# Edits to a nanobody against phosphoribosylglycinamide formyltransferase

The target is phosphoribosylglycinamide formyltransferase from the Terrabacteria group.

Target sequence: MTPEETAVLDRLRAVCLALPEVEERESHGEPTWFIRGKRTLAMFSSHHHGKRLGFWCPAPEGVQELRMEQDPDVFYRPPYVGVHGWLGVNLDAGPDWEDVEEIVRDAYLKVAPKTLAARLA

Starting nanobody, numbered sequentially along the chain: EVQLVESGGGLVKPGGSLRLSCAASGFAISDYGMAWFRQAPGKEREFVSAISWKGRTFYADSVKGRFTISRDNAKNSLYLQMNSLRAEDTAVYYCAAFDPRRTSLYFKYWGQGTLVTVSS

Predicted structure:
């Protein structure tokens, strides 16, 4: 990974690990964050094999299309999981990290057990 | 005060049609993505259709070809034309607004719902 990719990963890691009971492990060769080791919160995406630098996360139904329509330079349909409504977030352009924190928090609230989600409310 | 108020629900026979309306106040729907959701008794709320602030439309597979979403920005209103109705379309239908200027993954405003019953 380039120094630029490593800096993005380190910051995204900090955002994910700040949330309750989030764990990191490697999945398909990329850092991936899980809630209680089971529920996937986010998957890192490097430039490897033409992928965009950023991450993929679960999103509520309908949101993938609306975000892609509103900001196609940032939001995209990721490979493999995009057919299930996951949202890709492109961080190549120097992201607003307050926005990234909000996206990751909302993905957390979508997939977390209700007791953990209530701690953030 | 922001409000979304749905109307046009009712009892209709299978194969029939209804047109739902959603009147918005306190904000301009032209600035938002607008959507319809529905919730049948004992089931989770599910997506039906959306229209972006640019006018592009999206539909759940179960309603494609039968339902048409539209809006009238001058009347600040969202519509859902429902044709070829089936018993499984029976639900409370909700209007919702998605703020494109925030990064949130959630719809910001919701209506109280209007009941659609499809029965013989």
């Amino acid at each position: 990974m380039t120094p630029e990719e490593t800096a993005v990963l380190d910051r995204l890691r900090a955002v994910c690990l700040a949330l309750p009971e989030v764990e990191e492990r490697e999945s398909h060769g990329e850092p991936t964050w899980f809630i209680r080791g089971k529920r996937t919160l986010a998957m890192f995406s490097s430039h490897h094999h033409g992928k965009r630098l950023g991450f993929w996360c679960p999103a509520p139904e309908g949101v993938q299309e609306l975000r892609m329509e509103q900001d196609p330079d940032v939001f995209y349909r990721p490979p493999y999981v995009g057919v299930h409504g996951w949202l890709g977030v492109n961080l190549d352009a120097g992201p607003d990290w307050e926005d990234v924190e909000e996206i990751v928090r909302d993905a957390y609230l979508k997939v977390a057990p209700k007791t953990l989600a209530a701690r953030l409310a | 005060e922001v409000q979304l108020v749905e109307s046009g629900g009712g009892l209709v026979k299978p194969g029939g049609s209804l047109r739902l309306s959603c009147a918005a106040s306190g904000f301009a729907i032209s600035d938002y993505g607008m959507a319809w959701f529905r919730q049948a008794p004992g089931k989770e709320r599910e997506f039906v259709s959306a229209i972006s602030w640019k006018g592009r439309t999206f539909y759940a597979d179960s309603v494609k070809g039968r339902f048409t979403i539209s809006r009238d920005n001058a009347k600040n209103s969202l519509y859902l034309q429902m044709n070829s109705l089936r018993a499984e379309d029976t639900a409370v239908y909700y209007c919702a607004a998605f703020d494109p200027r925030r990064t949130s993954l959630y719809f910001k405003y919701w209506g109280q719902g209007t009941l659609v019953t499809v029965s013989s």

All structures and outcomes below come from computational prediction of the binding interface, not from measurement.

(1) Ser52Lys is expected to be a much weaker binder than the starting design, which remains the running best. Ser52, in CDR2, hydrogen-bonds to target Glu69. The variant cannot be placed reliably on the target, so its contacts are unknown. Although lysine complements glutamate in charge, it may be too long for this position.

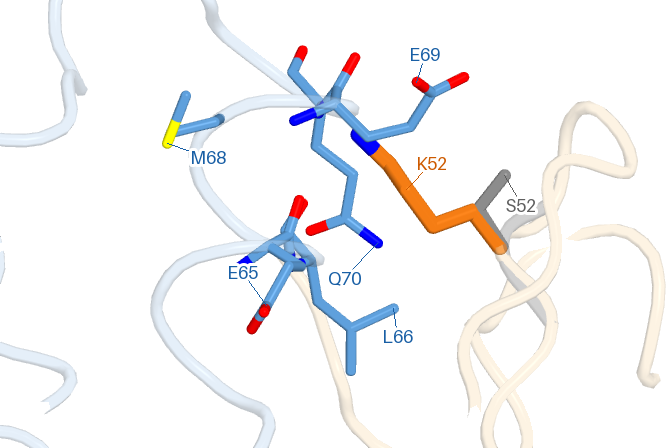
Ser52Lys overlaid on the earlier pose, with the old side chain gray, the new one orange, and target residues including Glu65, Leu66 and Glu69 blue. In every panel, a dashed line is a polar contact in that particular model; the text counts only contacts that most of the models share.

(2) Thr103Asp gives a much poorer predicted binder. In CDR3, Thr103 rests against target Asp99 and Ile103 and hydrogen-bonds to target Glu102. No dependable complex emerges for the variant, but repulsion between the new aspartate and those acidic neighbours is a plausible cause.

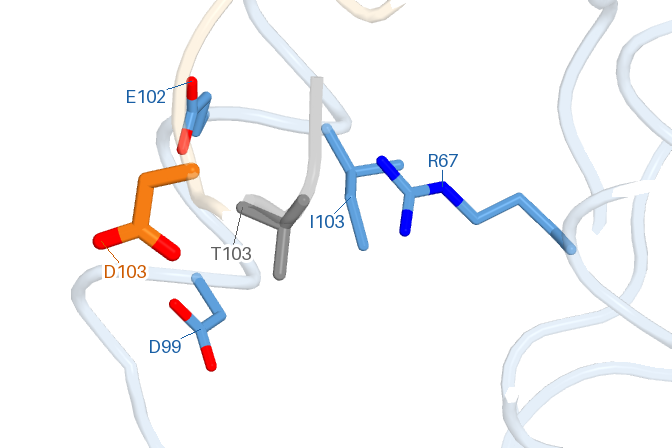
Thr103Asp overlaid on the earlier pose, near target Arg67, Asp99, Glu102 and Ile103.

(3) Lys54Asn + Asp99Gln + Phe107Val is expected to bind far more weakly. In the running best, binder Lys54 lies against target Glu69, the backbone of binder Asp99 bonds to target Arg67, and binder Phe107 covers target Leu66. The variant's placement is uncertain. Valine may be too short to reach the leucine, although the edits cannot be judged separately here.

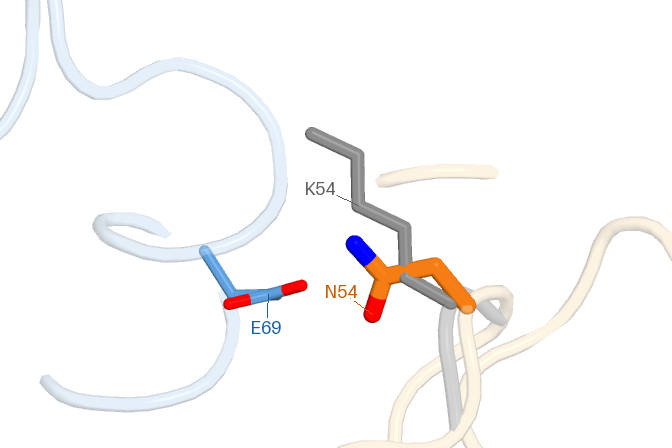
Lys54Asn overlaid on the earlier pose, beside target Glu69.

(4) Thr103Tyr is a better predicted binder and becomes the running best. Tyrosine gives up the hydrogen bond to target Glu102 but still meets target Asp99 and Ile103, adding contact with Gln70 and Phe75 and a hydrogen bond to Asp71. The backbone of binder Arg102 also gains a bond to target Gln70. A large ring with a polar tip appears to suit this mixed hydrophobic and acidic patch.

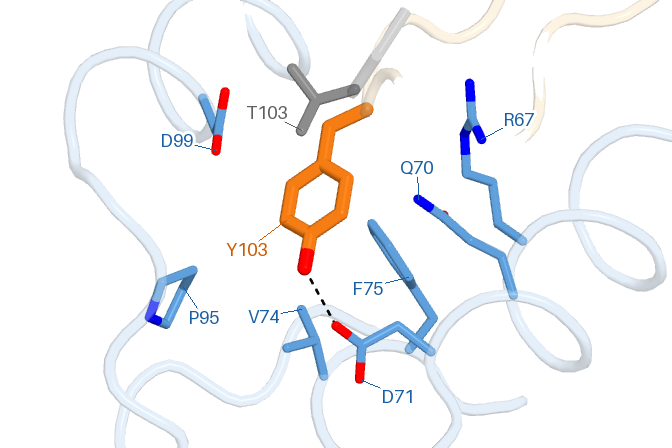
Thr103Tyr among target Gln70, Asp71, Val74, Phe75 and Asp99.

(5) With Ser52Ile, the nanobody is expected to be a far weaker binder. Isoleucine has no hydroxyl to continue serine's bond to target Glu69, and the modelled complex is too uncertain to interpret. Together with the lysine variant, this suggests that the position needs a small polar side chain.

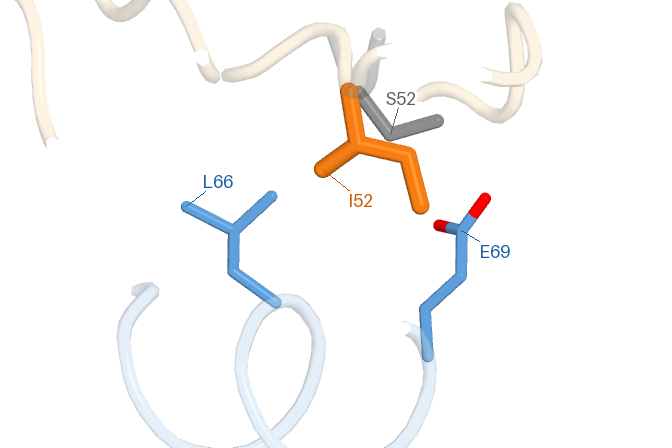
Ser52Ile overlaid on the earlier pose, near target Leu66 and Glu69.

(6) Phe58Tyr + Leu105Asp + Tyr106Arg yields a much poorer predicted binder. Before the edits, binder Phe58 touches target Glu65, and binder Tyr106 touches target Asp106. Binder Leu105 nestles among target Ala59, Pro60, Val63, Ile103, Asp106 and Ala107. The variant has no trustworthy placement. Burying a carboxylate in that largely nonpolar pocket is probably costly, though the other edits may contribute.

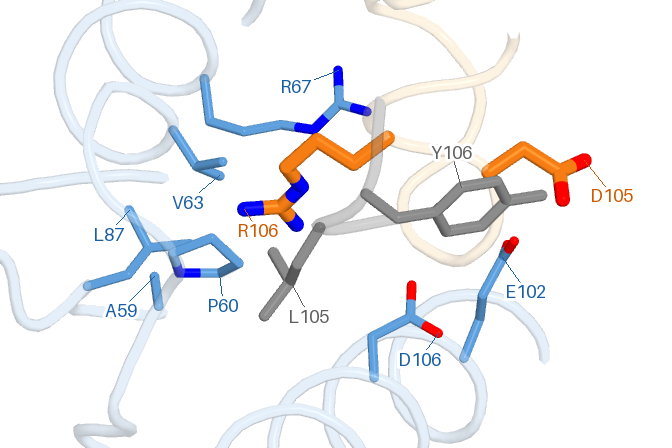
Leu105Asp + Tyr106Arg overlaid on the earlier pose, near target Ala59, Pro60, Val63 and Asp106.

(7) Leu105Lys + Tyr106Lys + Phe107Leu is expected to be a much weaker binder. This CDR3 stretch ordinarily fills the pocket by target Val63 and leans on target Asp106 and Leu66. The new contacts cannot be established. A charge of either sign may be unwelcome at binder position 105, but the loss of the neighbouring aromatic rings could also account for the result.

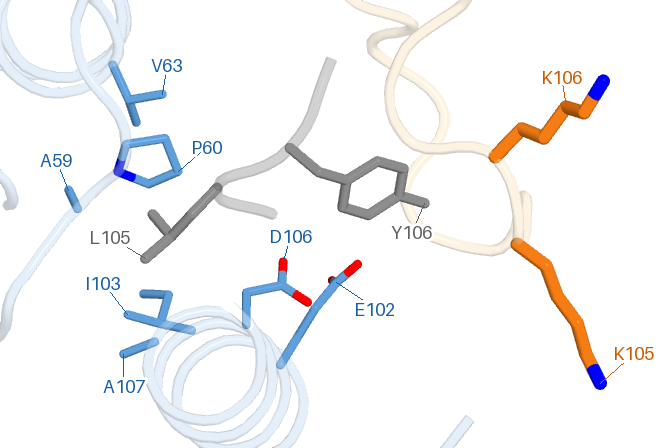
Leu105Lys + Tyr106Lys overlaid on the earlier pose, near target Pro60, Val63, Ile103 and Asp106.

(8) Leu105Tyr alone makes a poorer predicted binder. Tyrosine keeps the backbone hydrogen bond to target Asp106 but loses leucine's packing in the pocket, suggesting that the ring is too large to enter. Contacts shift elsewhere too: binder Phe98 trades target Val63 for Gln70, binder Trp53 gains target Leu66, and binder Arg102 loses its salt bridge to target Glu102. Leucine is retained.

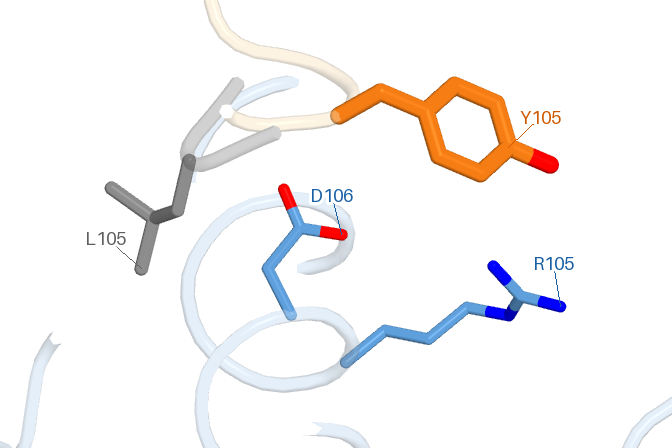
Leu105Tyr near target Arg105 and Asp106, with the earlier binder overlaid on the new pose.

(9) Arg102His is expected to be a stronger binder and is carried forward. Both residues use their backbone to hydrogen-bond to target Arg67 and Gln70, while only arginine forms a salt bridge with target Glu102. That ion pair therefore seems dispensable. The contacts do not explain the gain itself.

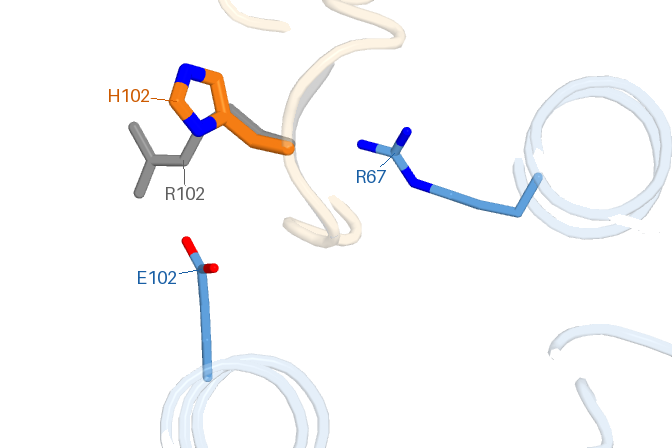
Arg102His beside target Arg67 and Glu102.

(10) His102Thr produces a better predicted binder and replaces the running best. The backbone bonds to target Arg67 and Gln70 persist, and the threonine hydroxyl adds its own bond to Arg67. That bond may help, or the compact, branched side chain may favor the loop shape that these backbone contacts require.

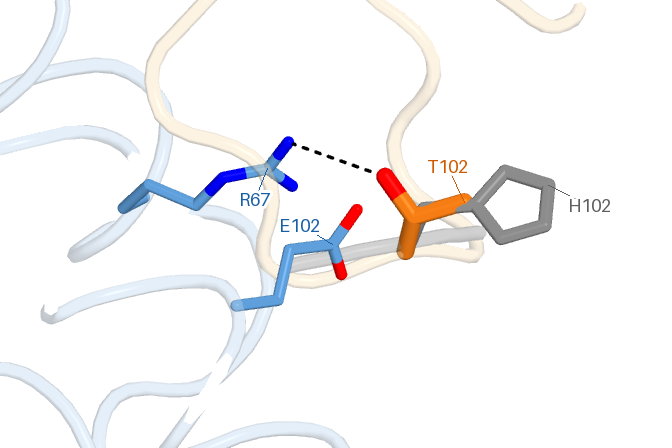
His102Thr beside target Arg67 and Glu102.

(11) Lys54Ser + Phe58Leu + Pro100Lys is expected to bind more strongly, and all three edits are kept. In CDR2, Ser54 hydrogen-bonds to target Glu69, which lysine only rested against, and binder Trp53 gains a bond to the same glutamate. Binder Leu58 keeps contact with target Glu65 and adds Gly62. In CDR3, Lys100 preserves proline's backbone bond to target Gln70. Fuller hydrogen bonding around the glutamate is a reasonable explanation, but no single edit can be credited.

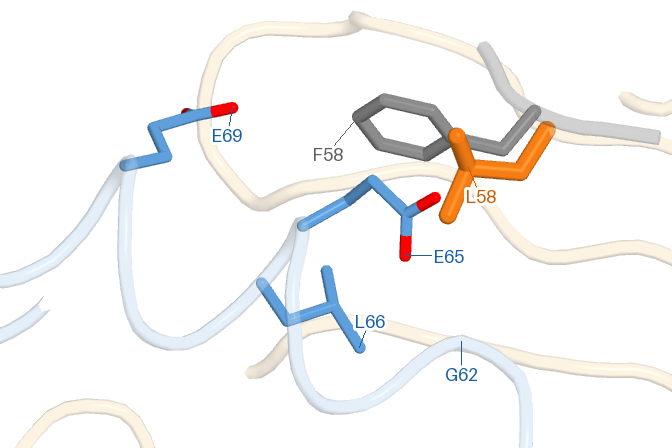
Phe58Leu near target Gly62, Glu65, Leu66 and Glu69.

(12) Trp53Lys is a far poorer predicted binder. Tryptophan spreads across target Leu66, Glu69 and Gln70 and hydrogen-bonds to Glu69, whereas lysine only grazes that glutamate. Binder Thr102 also loses its side-chain bond to target Arg67. New contacts from binder Leu105 and Tyr106 to target Pro60 apparently cannot make up for the broad indole surface.

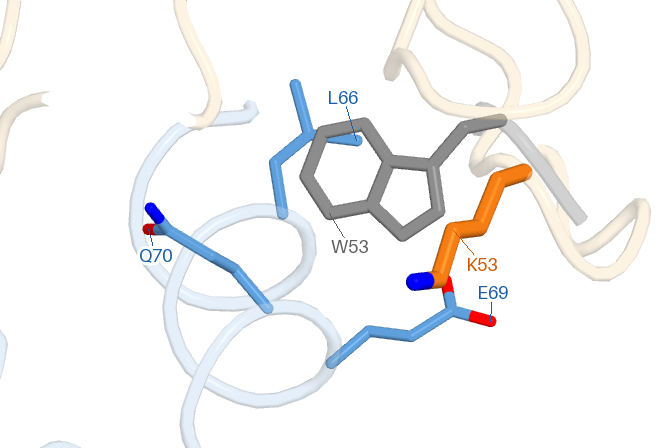
Trp53Lys beside target Leu66, Glu69 and Gln70.

(13) Arg101Phe leaves predicted binding essentially unchanged, and the running best keeps arginine. Either side chain at this CDR3 position only brushes target Gln70, which may explain why such different chemistry is tolerated. The side-chain bond from binder Thr102 to target Arg67 disappears without evident cost, so it may not be the main source of threonine's advantage.

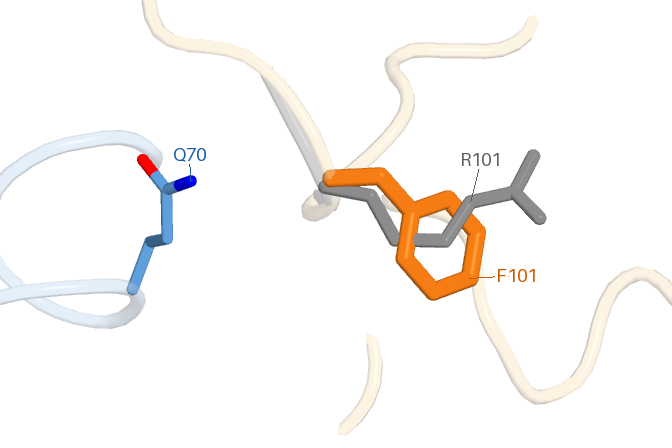
Arg101Phe beside target Gln70.

(14) Asp99Ser is expected to bind about as well as the running best and is not adopted. Both residues hydrogen-bond to target Arg67 through the backbone, a contact that does not require the aspartate's charge.

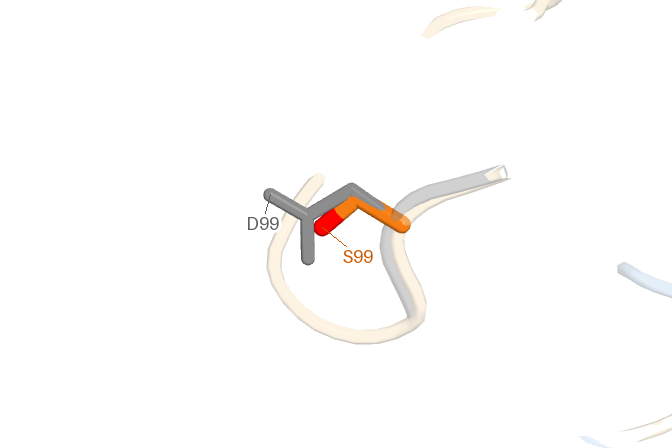
Asp99Ser, with no target residue near enough to be drawn.

(15) Trp53Phe + Thr102Arg + Tyr103His results in a much poorer predicted binder. Binder Phe53 retains target Gln70 but loses Leu66 and Glu69. Binder Arg102 recovers the salt bridge to target Glu102 while losing the backbone bond to Gln70 and the side-chain bond to Arg67. Binder His103 hydrogen-bonds to target Asp71 and Asp99 but lacks tyrosine's packing against Gln70, Asp71 and Val74. The smaller rings may sacrifice more than the new polar contacts return, though no edit is isolated.

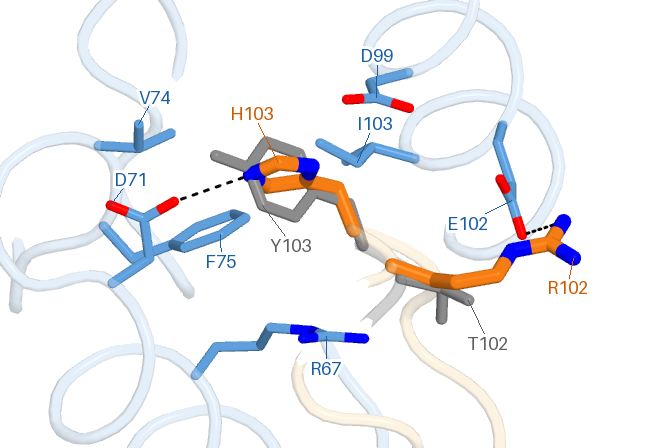
Thr102Arg + Tyr103His among target Arg67, Asp71, Phe75, Asp99 and Glu102.

(16) Asp99Glu + Lys100His + Leu105Ile is expected to be a much weaker binder. All three CDR3 positions keep their backbone bonds, and His100 adds one to target Arg67. Binder Ile105 reaches target Ala59 and Pro60 but leaves Ile103. Meanwhile, binder Trp53 loses its packing and hydrogen bond with target Glu69, which binder Arg56 now touches. Altered pocket fit or the change at the tryptophan may matter, but these mixed changes do not clearly explain so large a decline.

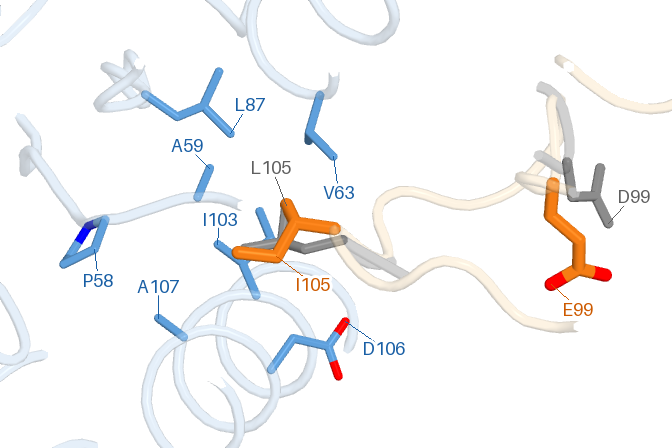
Asp99Glu + Leu105Ile, with target Ala59, Val63, Ile103, Asp106 and Ala107.

The best design overall is variant 11, which carries Lys54Ser + Phe58Leu + Pro100Lys + Arg102Thr + Thr103Tyr. It is a far better predicted binder than the starting nanobody, and its interface is modelled with confidence.

Final sequence: EVQLVESGGGLVKPGGSLRLSCAASGFAISDYGMAWFRQAPGKEREFVSAISWSGRTLYADSVKGRFTISRDNAKNSLYLQMNSLRAEDTAVYYCAAFDKRTYSLYFKYWGQGTLVTVSS

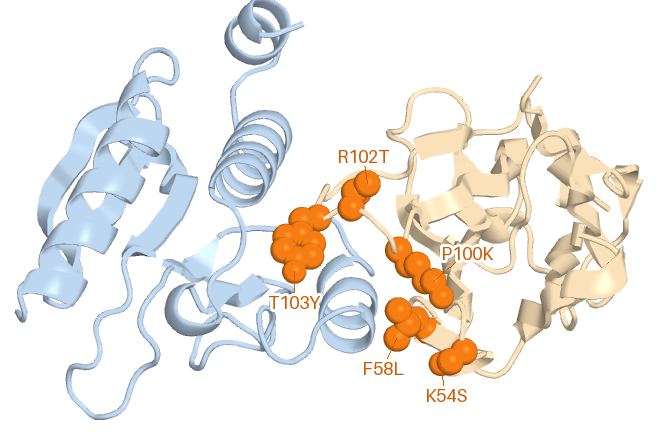
The whole final complex, with the target pale blue, the binder pale orange and the side chains that differ from the start as orange spheres.

Against this target, the predictions favor a CDR3 with well-fitted, uncharged side chains at binder positions 103 and 105. Tyrosine at 103 covers target Val74, Phe75 and Ile103 while bonding to Asp71. Leucine at 105 fits among target Val63, Ile103 and Ala107. Around them, binder Phe98 and Phe107 cover target Leu66, and binder Ser104 and Tyr106 engage target Asp106. Target Arg67 is held largely by the backbone of binder positions 99, 102 and 104. Threonine is preferred at 102, while serine at 99 and phenylalanine at 101 make little difference.

In CDR2, the predictions favor neutral hydrogen-bond donors around target Glu69: a small serine at binder position 52 and a broad tryptophan at 53. Binder Ser54 and Leu58 are supported only as a set with Lys100.

They disfavor larger side chains at binder position 52, an acid at 103, a bulky ring at 105 and, on the evidence of combined edits, charges at 105 and 106 or smaller side chains at 107. Although the site is rich in acidic residues, positive charge is no shortcut: lysine at binder position 52 or 53 and arginine at 102 all give poorer predicted binders than the neutral residues that fit there.